User: What is the target, and how does the starting antibody sit on it?

Reply: The target is a TonB C-terminal domain-containing protein from Phyllobacteriaceae.

Target: MKRLLLGLAFLTAAMLPAHAAETDAEFAQRLHQHLMTVRADERVIAVARDASPSNVTVEFRLDPEGKVGKPKIVHSILSQDAQKAILAALGDLPPILLNGYVAEATYQLPLRLEYTEPVPPAAPAQ

Starting Fv: VH: QVQLVQSGAEMKKPGASVKVSCKASGYTFAYYWMHWVRQAPGQGLEWMGWIFPVDGVTNYAQKFQDWVTMTRDTSINTAYMELRLRSDDTAVYYCARGGGISTFKVLPDWGQGTLVTVSS VL: DIQMTQSPSFLSASVGDRVTITCRASQGISNNLAWYQQKPGKAPKLLIYAADKLQRGVPSRFGGSGSGTEFTLTISSLQPEDFATYYCQQGKNEPITFGPGTKVEIK

A model of the two together, with the target as the first chain:
Amino acid sequence: MKRLLLGLAFLTAAMLPAHAAETDAEFAQRLHQHLMTVRADERVIAVARDASPSNVTVEFRLDPEGKVGKPKIVHSILSQDAQKAILAALGDLPPILLNGYVAEATYQLPLRLEYTEPVPPAAPAQ
Amino acid sequence: QVQLVQSGAEMKKPGASVKVSCKASGYTFAYYWMHWVRQAPGQGLEWMGWIFPVDGVTNYAQKFQDWVTMTRDTSINTAYMELRLRSDDTAVYYCARGGGISTFKVLPDWGQGTLVTVSS
Amino acid sequence: DIQMTQSPSFLSASVGDRVTITCRASQGISNNLAWYQQKPGKAPKLLIYAADKLQRGVPSRFGGSGSGTEFTLTISSLQPEDFATYYCQQGKNEPITFGPGTKVEIK
């Protein structure tokens, strides 16, 4: 909601919107789905197979183009190597459309990155 | 319009568990953090942890890590807090909804509270 | 963990008084501070977030200021319904922590 640049023509006349603004929940969903794509990154897969659960909470910023910047893990039981792999994958994500959300705000998202074994159960986390 | 309605008061003995429910309405349950905060009689507020309902990821305060389990059922918009009780766990337990994604640690909406009394 | 302190622990005031409550964090929290009002037997109610932003529906006599480690809640003209306990809360780091509270009583 902050820094949503609205044209005066859309707001000053109390006009019916031509398009509804994205809600906080809708943005959270888009952003969560975007970050969750790292589950398919081979670096994440390689370390997540040996770690279960693979849950992390990530803190990050979005630059003006919507690129993930300065990601760090603020909550996880994963090894440092697993955390480095997840951070590298996050840093490589393509930009997300901001749709009026403020760049440089700090975001946190919990991510469930558990690797699902196709056949036998995974070994317990180290 | 945001409403959080908690289950009723409980009386328990040490060693028992309690499961407090928090039914949410008036917002998109899956994409707002749900926090649990307790308040012992005459005392201040103590944060216990949160759950992110879409995928059930939790974060507990270290003090509660081995004692609390937070879950949810998104089909009925309900969060749960289960606590294995000790004699000093008498408190009012609140659920509280976080703000939007950039303000999720701010708690704009609270349930009415659930008194859990632990007596020997 | 970030410890929060408040002063005073309680104060007596009259309707119409200007009331100031101070909150201190043990380390910098930027503007990640919220204020809550709690009346006996009720849940806390959010008043201020981001140090100085008034929550929707909160009367304009409430104001917040500060950044870093020192923060202030001000009630510009105390009303009968403002006798309550006030808590600050940091949201910079987990665990989320609250101040011990400031009880405002009628004089």

Numbering is sequential along each chain, not by an antibody scheme. All structures and binding changes here are computed by modelling each variant's interface, and none is measured.

The heavy chain makes most of the contact. In CDR-H1, its Thr28, Tyr31 and Tyr32 lie along a target helix carrying Ala25, Ala28, Gln29 and His32. Heavy-chain Trp33, Trp50, Phe52 and Val57 surround Pro110 on a target strand, while Asp55 and Asn59 hydrogen-bond to the target's His32 and His75. In CDR-H3, Ile101 bridges helix and strand, with Ser102 and Phe104 against the target's Tyr107 and Gln108. This design is the initial baseline.

User: What happens with heavy-chain Y32F, W33V, F52V and N59Y?

Reply: This design is a poorer predicted binder. Heavy-chain Trp33 and Phe52 cover the target's Leu109 and Pro110, and valines probably leave that hydrophobic patch exposed. The hydrogen-bonding amide of heavy-chain Asn59 also goes. No reliable pose emerges, so the new contacts are unknown.

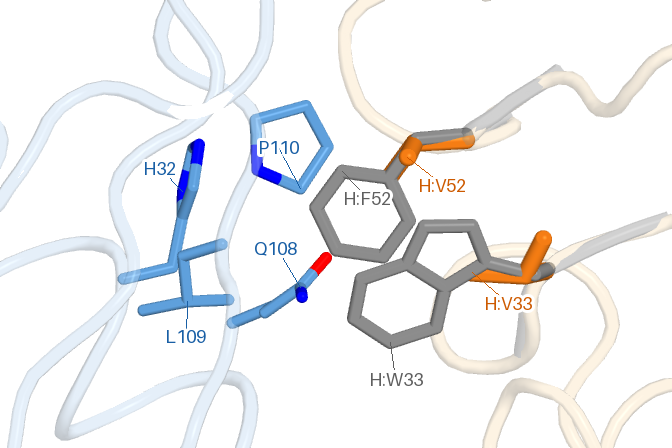
Heavy-chain F52V and W33V overlaid on the baseline pose near target Leu109 and Pro110, with old side chains gray, new ones orange and target residues blue. Dashes in these pictures mark polar contacts in a single prediction; the description keeps to bonds found in a majority of the models.

User: And heavy-chain Y32F, D55M and N59I with light-chain E94L?

Reply: Together they are predicted to impair binding. Heavy-chain Asp55 and Asn59 hydrogen-bond to target histidines, which methionine and isoleucine are ill equipped to do, and light-chain Glu94 only grazes target Gln108. Lost polar contacts may matter, but the placement is too uncertain to tell.

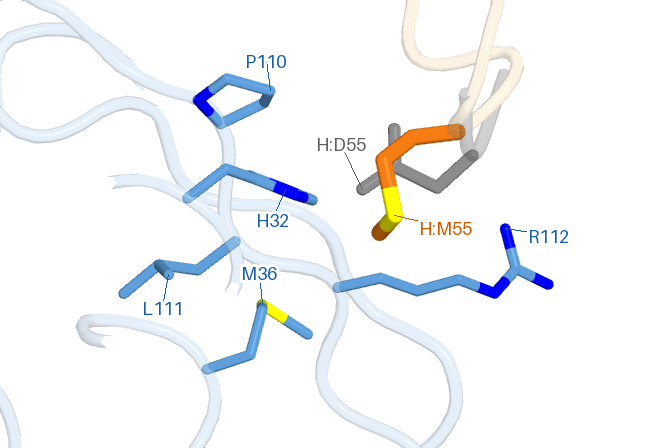
Heavy-chain D55M near target His32 and Arg112.

User: What about heavy-chain F52L, V57K, I101S and S102N?

Reply: The set is predicted to be deleterious. Heavy-chain Ile101 fits against the target's Ala28, Leu31, Tyr107 and Leu109, a nonpolar surface that serine can hardly fill. Heavy-chain Lys57 would also bring positive charge near target Arg112. Both explanations are inferences, since the modelled complex is unreliable.

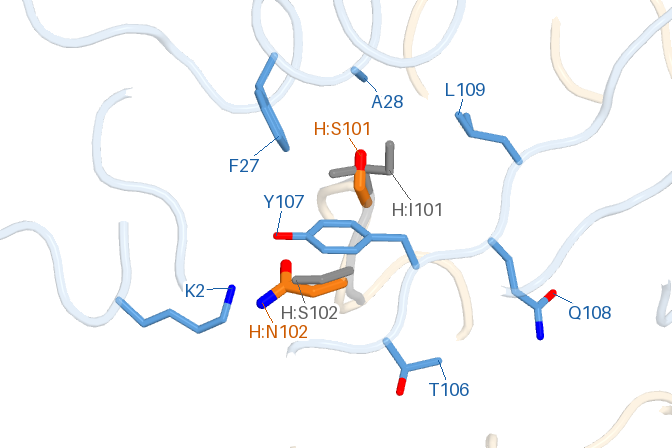
Heavy-chain I101S and S102N overlaid on the baseline pose near target Ala28, Tyr107 and Leu109.

User: How do heavy-chain Y32L and V57I fare?

Reply: They give a much better predicted binder, which becomes the baseline. Heavy-chain Leu32 still meets target Ala25. Heavy-chain Ile57 keeps valine's contacts with target Asn55, Pro110 and Arg112 and also reaches Leu111, so its extra carbon plausibly improves the fit along the strand, though neither substitution is tested alone. The gain comes despite heavy-chain Asp55 and Asn59 losing their histidine hydrogen bonds, suggesting those are dispensable.

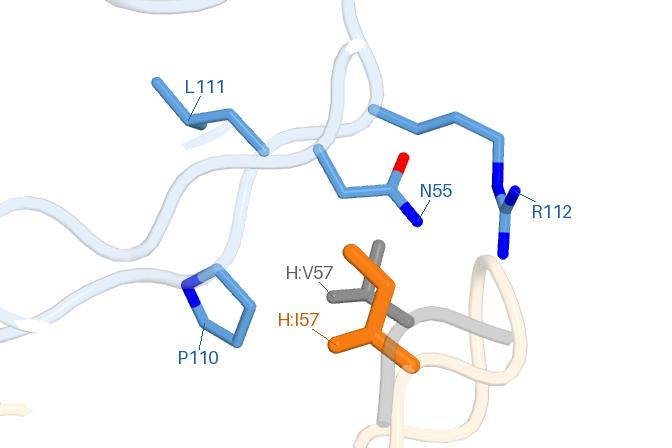
Heavy-chain V57I beside target Asn55, Pro110, Leu111 and Arg112.

User: What do heavy-chain L32Y and I101Y do?

Reply: The pair is predicted to be very harmful, and the antibody has no well-defined position. Heavy-chain Tyr32 is already accommodated in the starting design, so suspicion falls on position 101. There isoleucine nestles among target Phe27, Ala28, Leu31, Tyr107 and Leu109, where a rigid phenol ring may not fit.

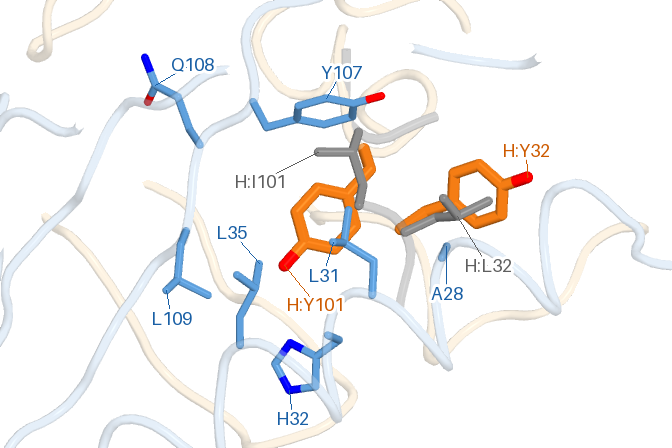
Heavy-chain I101Y and L32Y, with target Ala28, Leu31 and Tyr107.

User: And heavy-chain L32M, W50L and S102M?

Reply: Predicted binding is greatly impaired. Heavy-chain Trp50 rests against target Pro110, and leucine lacks the flat aromatic face that suits a proline ring. The methionines replace residues touching target Ala25 and Tyr107, but without a trustworthy pose their share is unclear.

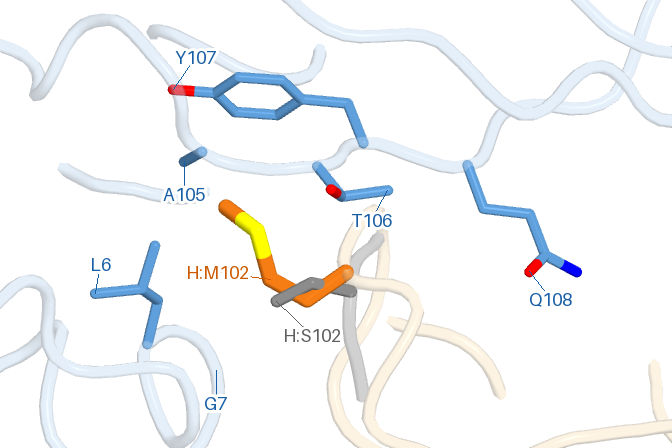
Heavy-chain S102M near target Ala105 and Tyr107.

User: What comes of heavy-chain T28I and L32A?

Reply: This is a far poorer predicted binder, with no dependable placement. Both positions face target Ala25, which heavy-chain Thr28 brushes and Leu32 contacts more fully. Alanine may be too short to support the helix, though such modest contacts hardly explain so large a drop.

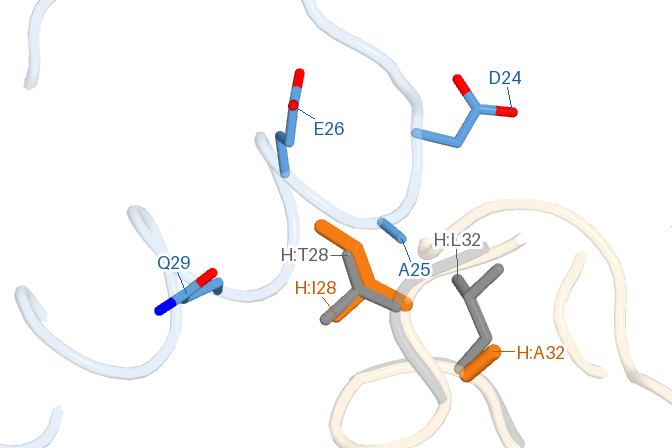
Heavy-chain T28I and L32A near target Ala25 and Gln29.

User: How about heavy-chain Y31F, V54N and G56M?

Reply: They are predicted to be harmful. Heavy-chain Phe31 keeps tyrosine's contacts with target Ala28, Gln29 and His32, while Asn54 and Met56, like their predecessors, only skim target His32 and Arg112. Heavy-chain Asp55 regains its hydrogen bond, but Phe52 leaves target Leu109. That lost hydrophobic contact may outweigh the bond.

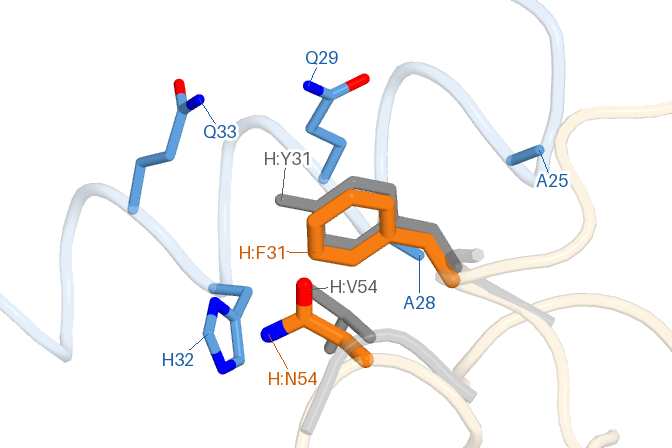
Heavy-chain Y31F and V54N beside target Ala28, Gln29 and His32.

User: What about heavy-chain Y31P, F52E, I101F and S102R?

Reply: These are predicted to be strongly deleterious. Proline removes the ring lying along the target helix, glutamate puts charge beside target Leu109 and Pro110, and phenylalanine may crowd the space that heavy-chain Ile101 fills. The pose is unresolved, and any of these could be responsible.

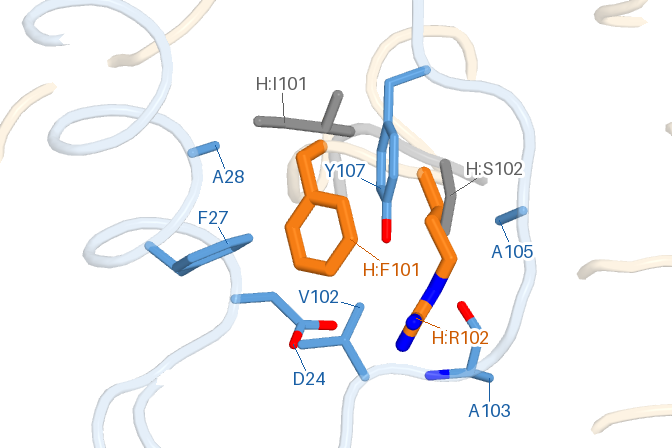
Heavy-chain I101F and S102R near target Phe27, Ala28 and Tyr107.

User: And heavy-chain I57H, G100E, S102Q and F104Y?

Reply: The design is a much poorer predicted binder and lacks a credible pose. Histidine replaces the aliphatic contact of heavy-chain Ile57 with target Pro110 and Leu111. Heavy-chain Gly100 lies just within reach of target Asp24, so glutamate there could add repulsion.

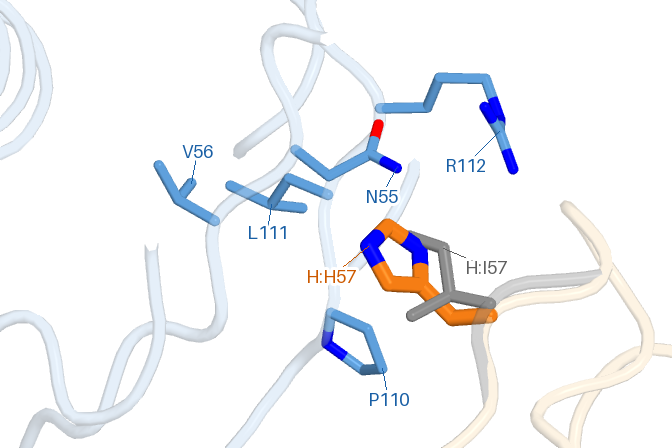
Heavy-chain I57H overlaid on the baseline pose near target Pro110, Leu111 and Arg112.

User: What happens with heavy-chain S102L and F104N plus light-chain N32D?

Reply: They are predicted to improve binding, and all carry forward into the baseline. Where serine meets only target Tyr107, heavy-chain Leu102 also reaches the target's Val102 and Ala105, plausibly burying more nonpolar surface. Heavy-chain Asn104 touches target Gln108 more lightly than phenylalanine does, and light-chain position 32 has no persistent contact before or after. Leucine is the likeliest contributor, though it is not isolated.

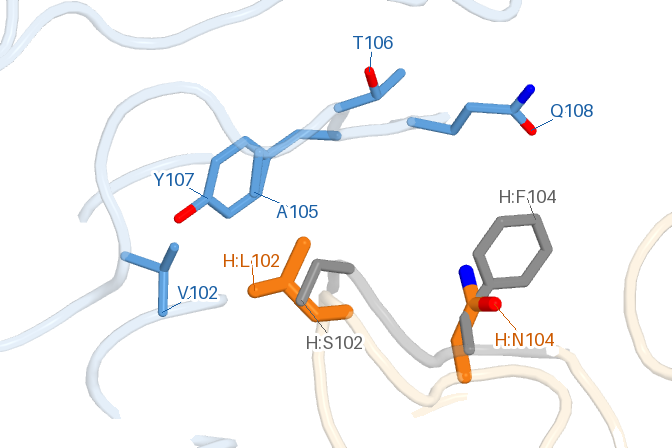
Heavy-chain S102L and F104N beside target Val102, Ala105, Tyr107 and Gln108.

User: How do heavy-chain T28D, F52I, I101V and L102W fare?

Reply: They are predicted to impair binding severely. The positions stay mostly hydrophobic but change shape: heavy-chain 52 loses its ring over target Pro110, 101 shortens between helix and strand, and 102 grows bulky beside target Tyr107. No firm pose results, which suggests that hydrophobicity alone is insufficient.

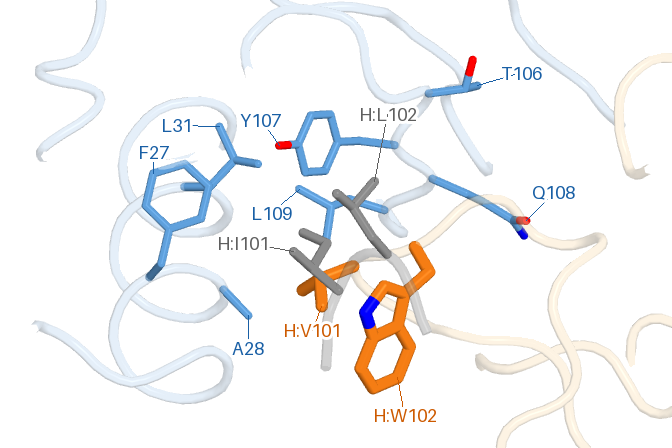
Heavy-chain I101V and L102W near target Leu31, Tyr107 and Leu109.

User: What about heavy-chain W33I, W50L, I57F and G99N?

Reply: The combination is predicted to be highly deleterious, leaving the placement uncertain. Heavy-chain Trp33, Trp50 and Ile57 all contact target Pro110, so most of its cradle changes at once. A new ring at heavy-chain 57 apparently cannot make up for the missing tryptophans.

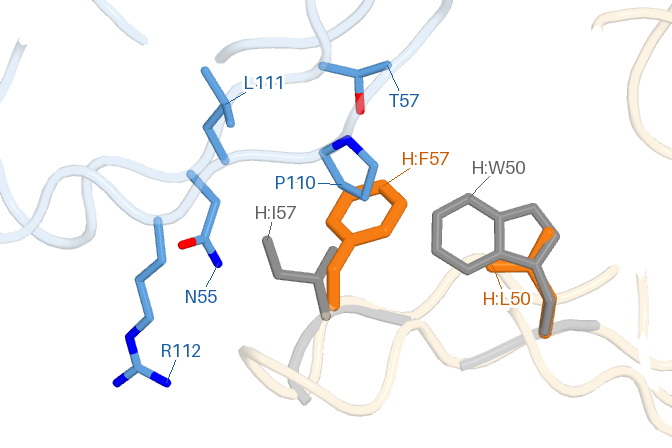
Heavy-chain I57F and W50L overlaid on the baseline pose near target Asn55 and Pro110.

User: And heavy-chain Y31L, L32N, G99A and I101N?

Reply: A far poorer predicted binder results. Heavy-chain Tyr31, Leu32 and Ile101 hold the target helix around Ala25 and Ala28. Asparagines offer those alanines little nonpolar surface, and leucine covers less than tyrosine. That reading is tentative, as the model settles on no clear arrangement.

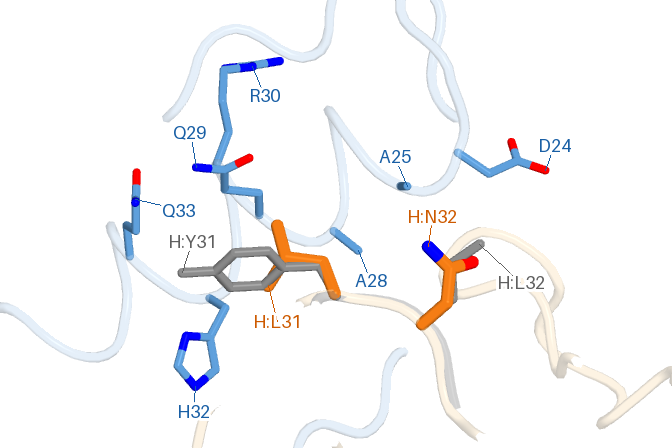
Heavy-chain Y31L and L32N overlaid on the baseline pose near target Ala25, Ala28 and His32.

User: What do heavy-chain L32Y and P108D do with light-chain G91Y and N93S?

Reply: They are predicted to be beneficial, and this design becomes the baseline. Heavy-chain Tyr32 meets target Ala25 just as leucine does, so leucine is evidently not required. The other substitutions make no lasting target contact and may act by reshaping the loops.

Heavy-chain Asn104 gains a hydrogen bond to the backbone of target Gln108, and Trp33 shifts from target Leu109 to Gln108. Heavy-chain Asn59 returns to target His75, while Ile101 loses target Leu31.

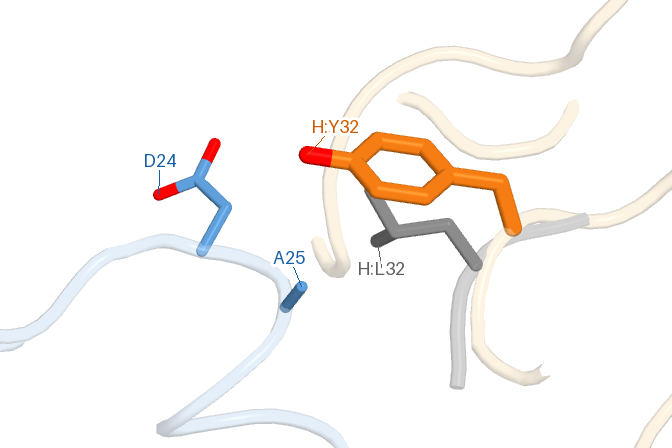
Heavy-chain L32Y beside target Asp24 and Ala25.

User: How about heavy-chain Y31A, I57Q, I101S and L102I?

Reply: Predicted binding is sharply impaired, with no convincing pose. Alanine and serine strip away side chains that touch target Ala28, glutamine makes the contact with target Pro110 more polar, and isoleucine moves the branch point beside target Tyr107. The combined loss of nonpolar contact is a likely cause.

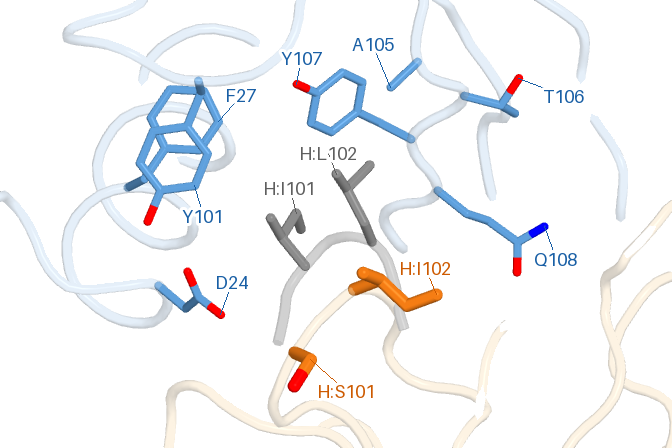
Heavy-chain I101S and L102I overlaid on the baseline pose near target Phe27, Ala105 and Tyr107.

User: And heavy-chain G98A, V106A and L107F with light-chain N31D?

Reply: These are predicted to be helpful, and all join the baseline. None of the positions touches the target consistently, before or after, so the effect is probably indirect, perhaps through the shape of CDR-H3.

Heavy-chain Trp33 gains target Thr57 and Leu109, and Phe52 trades target His32 for Leu109. Heavy-chain Asp55 loses its contact with target Arg112, and Ile101 leaves target Tyr107. The aromatic rings appear to sit more fully on the strands.

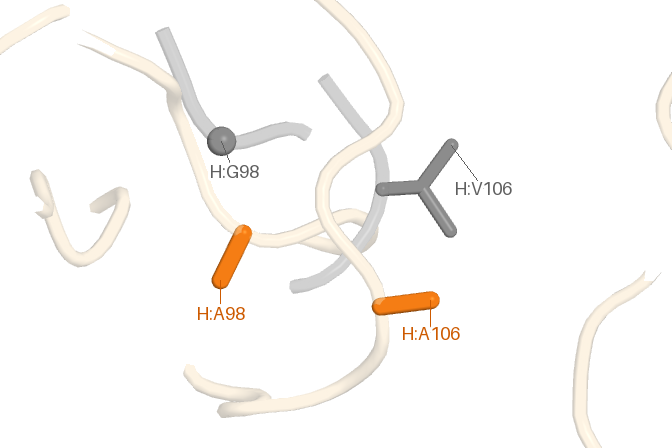
Heavy-chain G98A and V106A, with no target residue close enough to draw.

User: Which design is best overall?

Reply: The current baseline, a far better predicted binder than the start, with a confidently modelled interface. It carries heavy-chain V57I, G98A, S102L, F104N, V106A, L107F and P108D, and light-chain N31D, N32D, G91Y and N93S.

Final Fv: VH: QVQLVQSGAEMKKPGASVKVSCKASGYTFAYYWMHWVRQAPGQGLEWMGWIFPVDGITNYAQKFQDWVTMTRDTSINTAYMELRLRSDDTAVYYCARAGGILTNKAFDDWGQGTLVTVSS VL: DIQMTQSPSFLSASVGDRVTITCRASQGISDDLAWYQQKPGKAPKLLIYAADKLQRGVPSRFGGSGSGTEFTLTISSLQPEDFATYYCQQYKSEPITFGPGTKVEIK

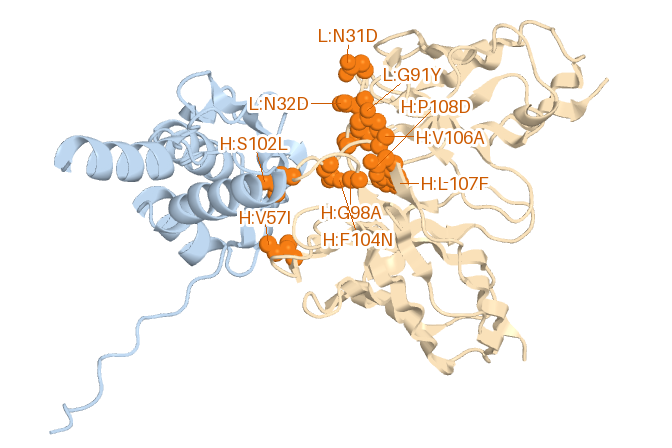
The final complex, with the target pale blue, the binder pale orange and side chains that differ from the start as orange spheres.

User: What does this target want from a binder?

Reply: The predictions favor a closely shaped hydrophobic surface spanning the target's helix and strands. Around target Leu109 and Pro110, they favor aromatic heavy-chain Trp33, Trp50 and Phe52, with aliphatic Ile57 alongside. On the helix, they favor heavy-chain Tyr31 and Ile101. Heavy-chain Leu102 links the two regions, touching target Ala28, Leu31, Tyr107 and Leu109 in the final model.

Polar contacts complete the fit. Heavy-chain Trp33, Leu102 and Asn104 hydrogen-bond to target Gln108, and heavy-chain Asp55 and Thr58 to target His32 and Asn55. Heavy-chain 32 accepts tyrosine or leucine, and loop positions outside the interface are worth varying.

Because substitutions come in groups, individual blame is uncertain. Still, the predictions disfavor removing the rings around target Pro110, putting polar or aromatic residues at heavy-chain 57, and replacing heavy-chain Ile101 with anything smaller, polar or aromatic.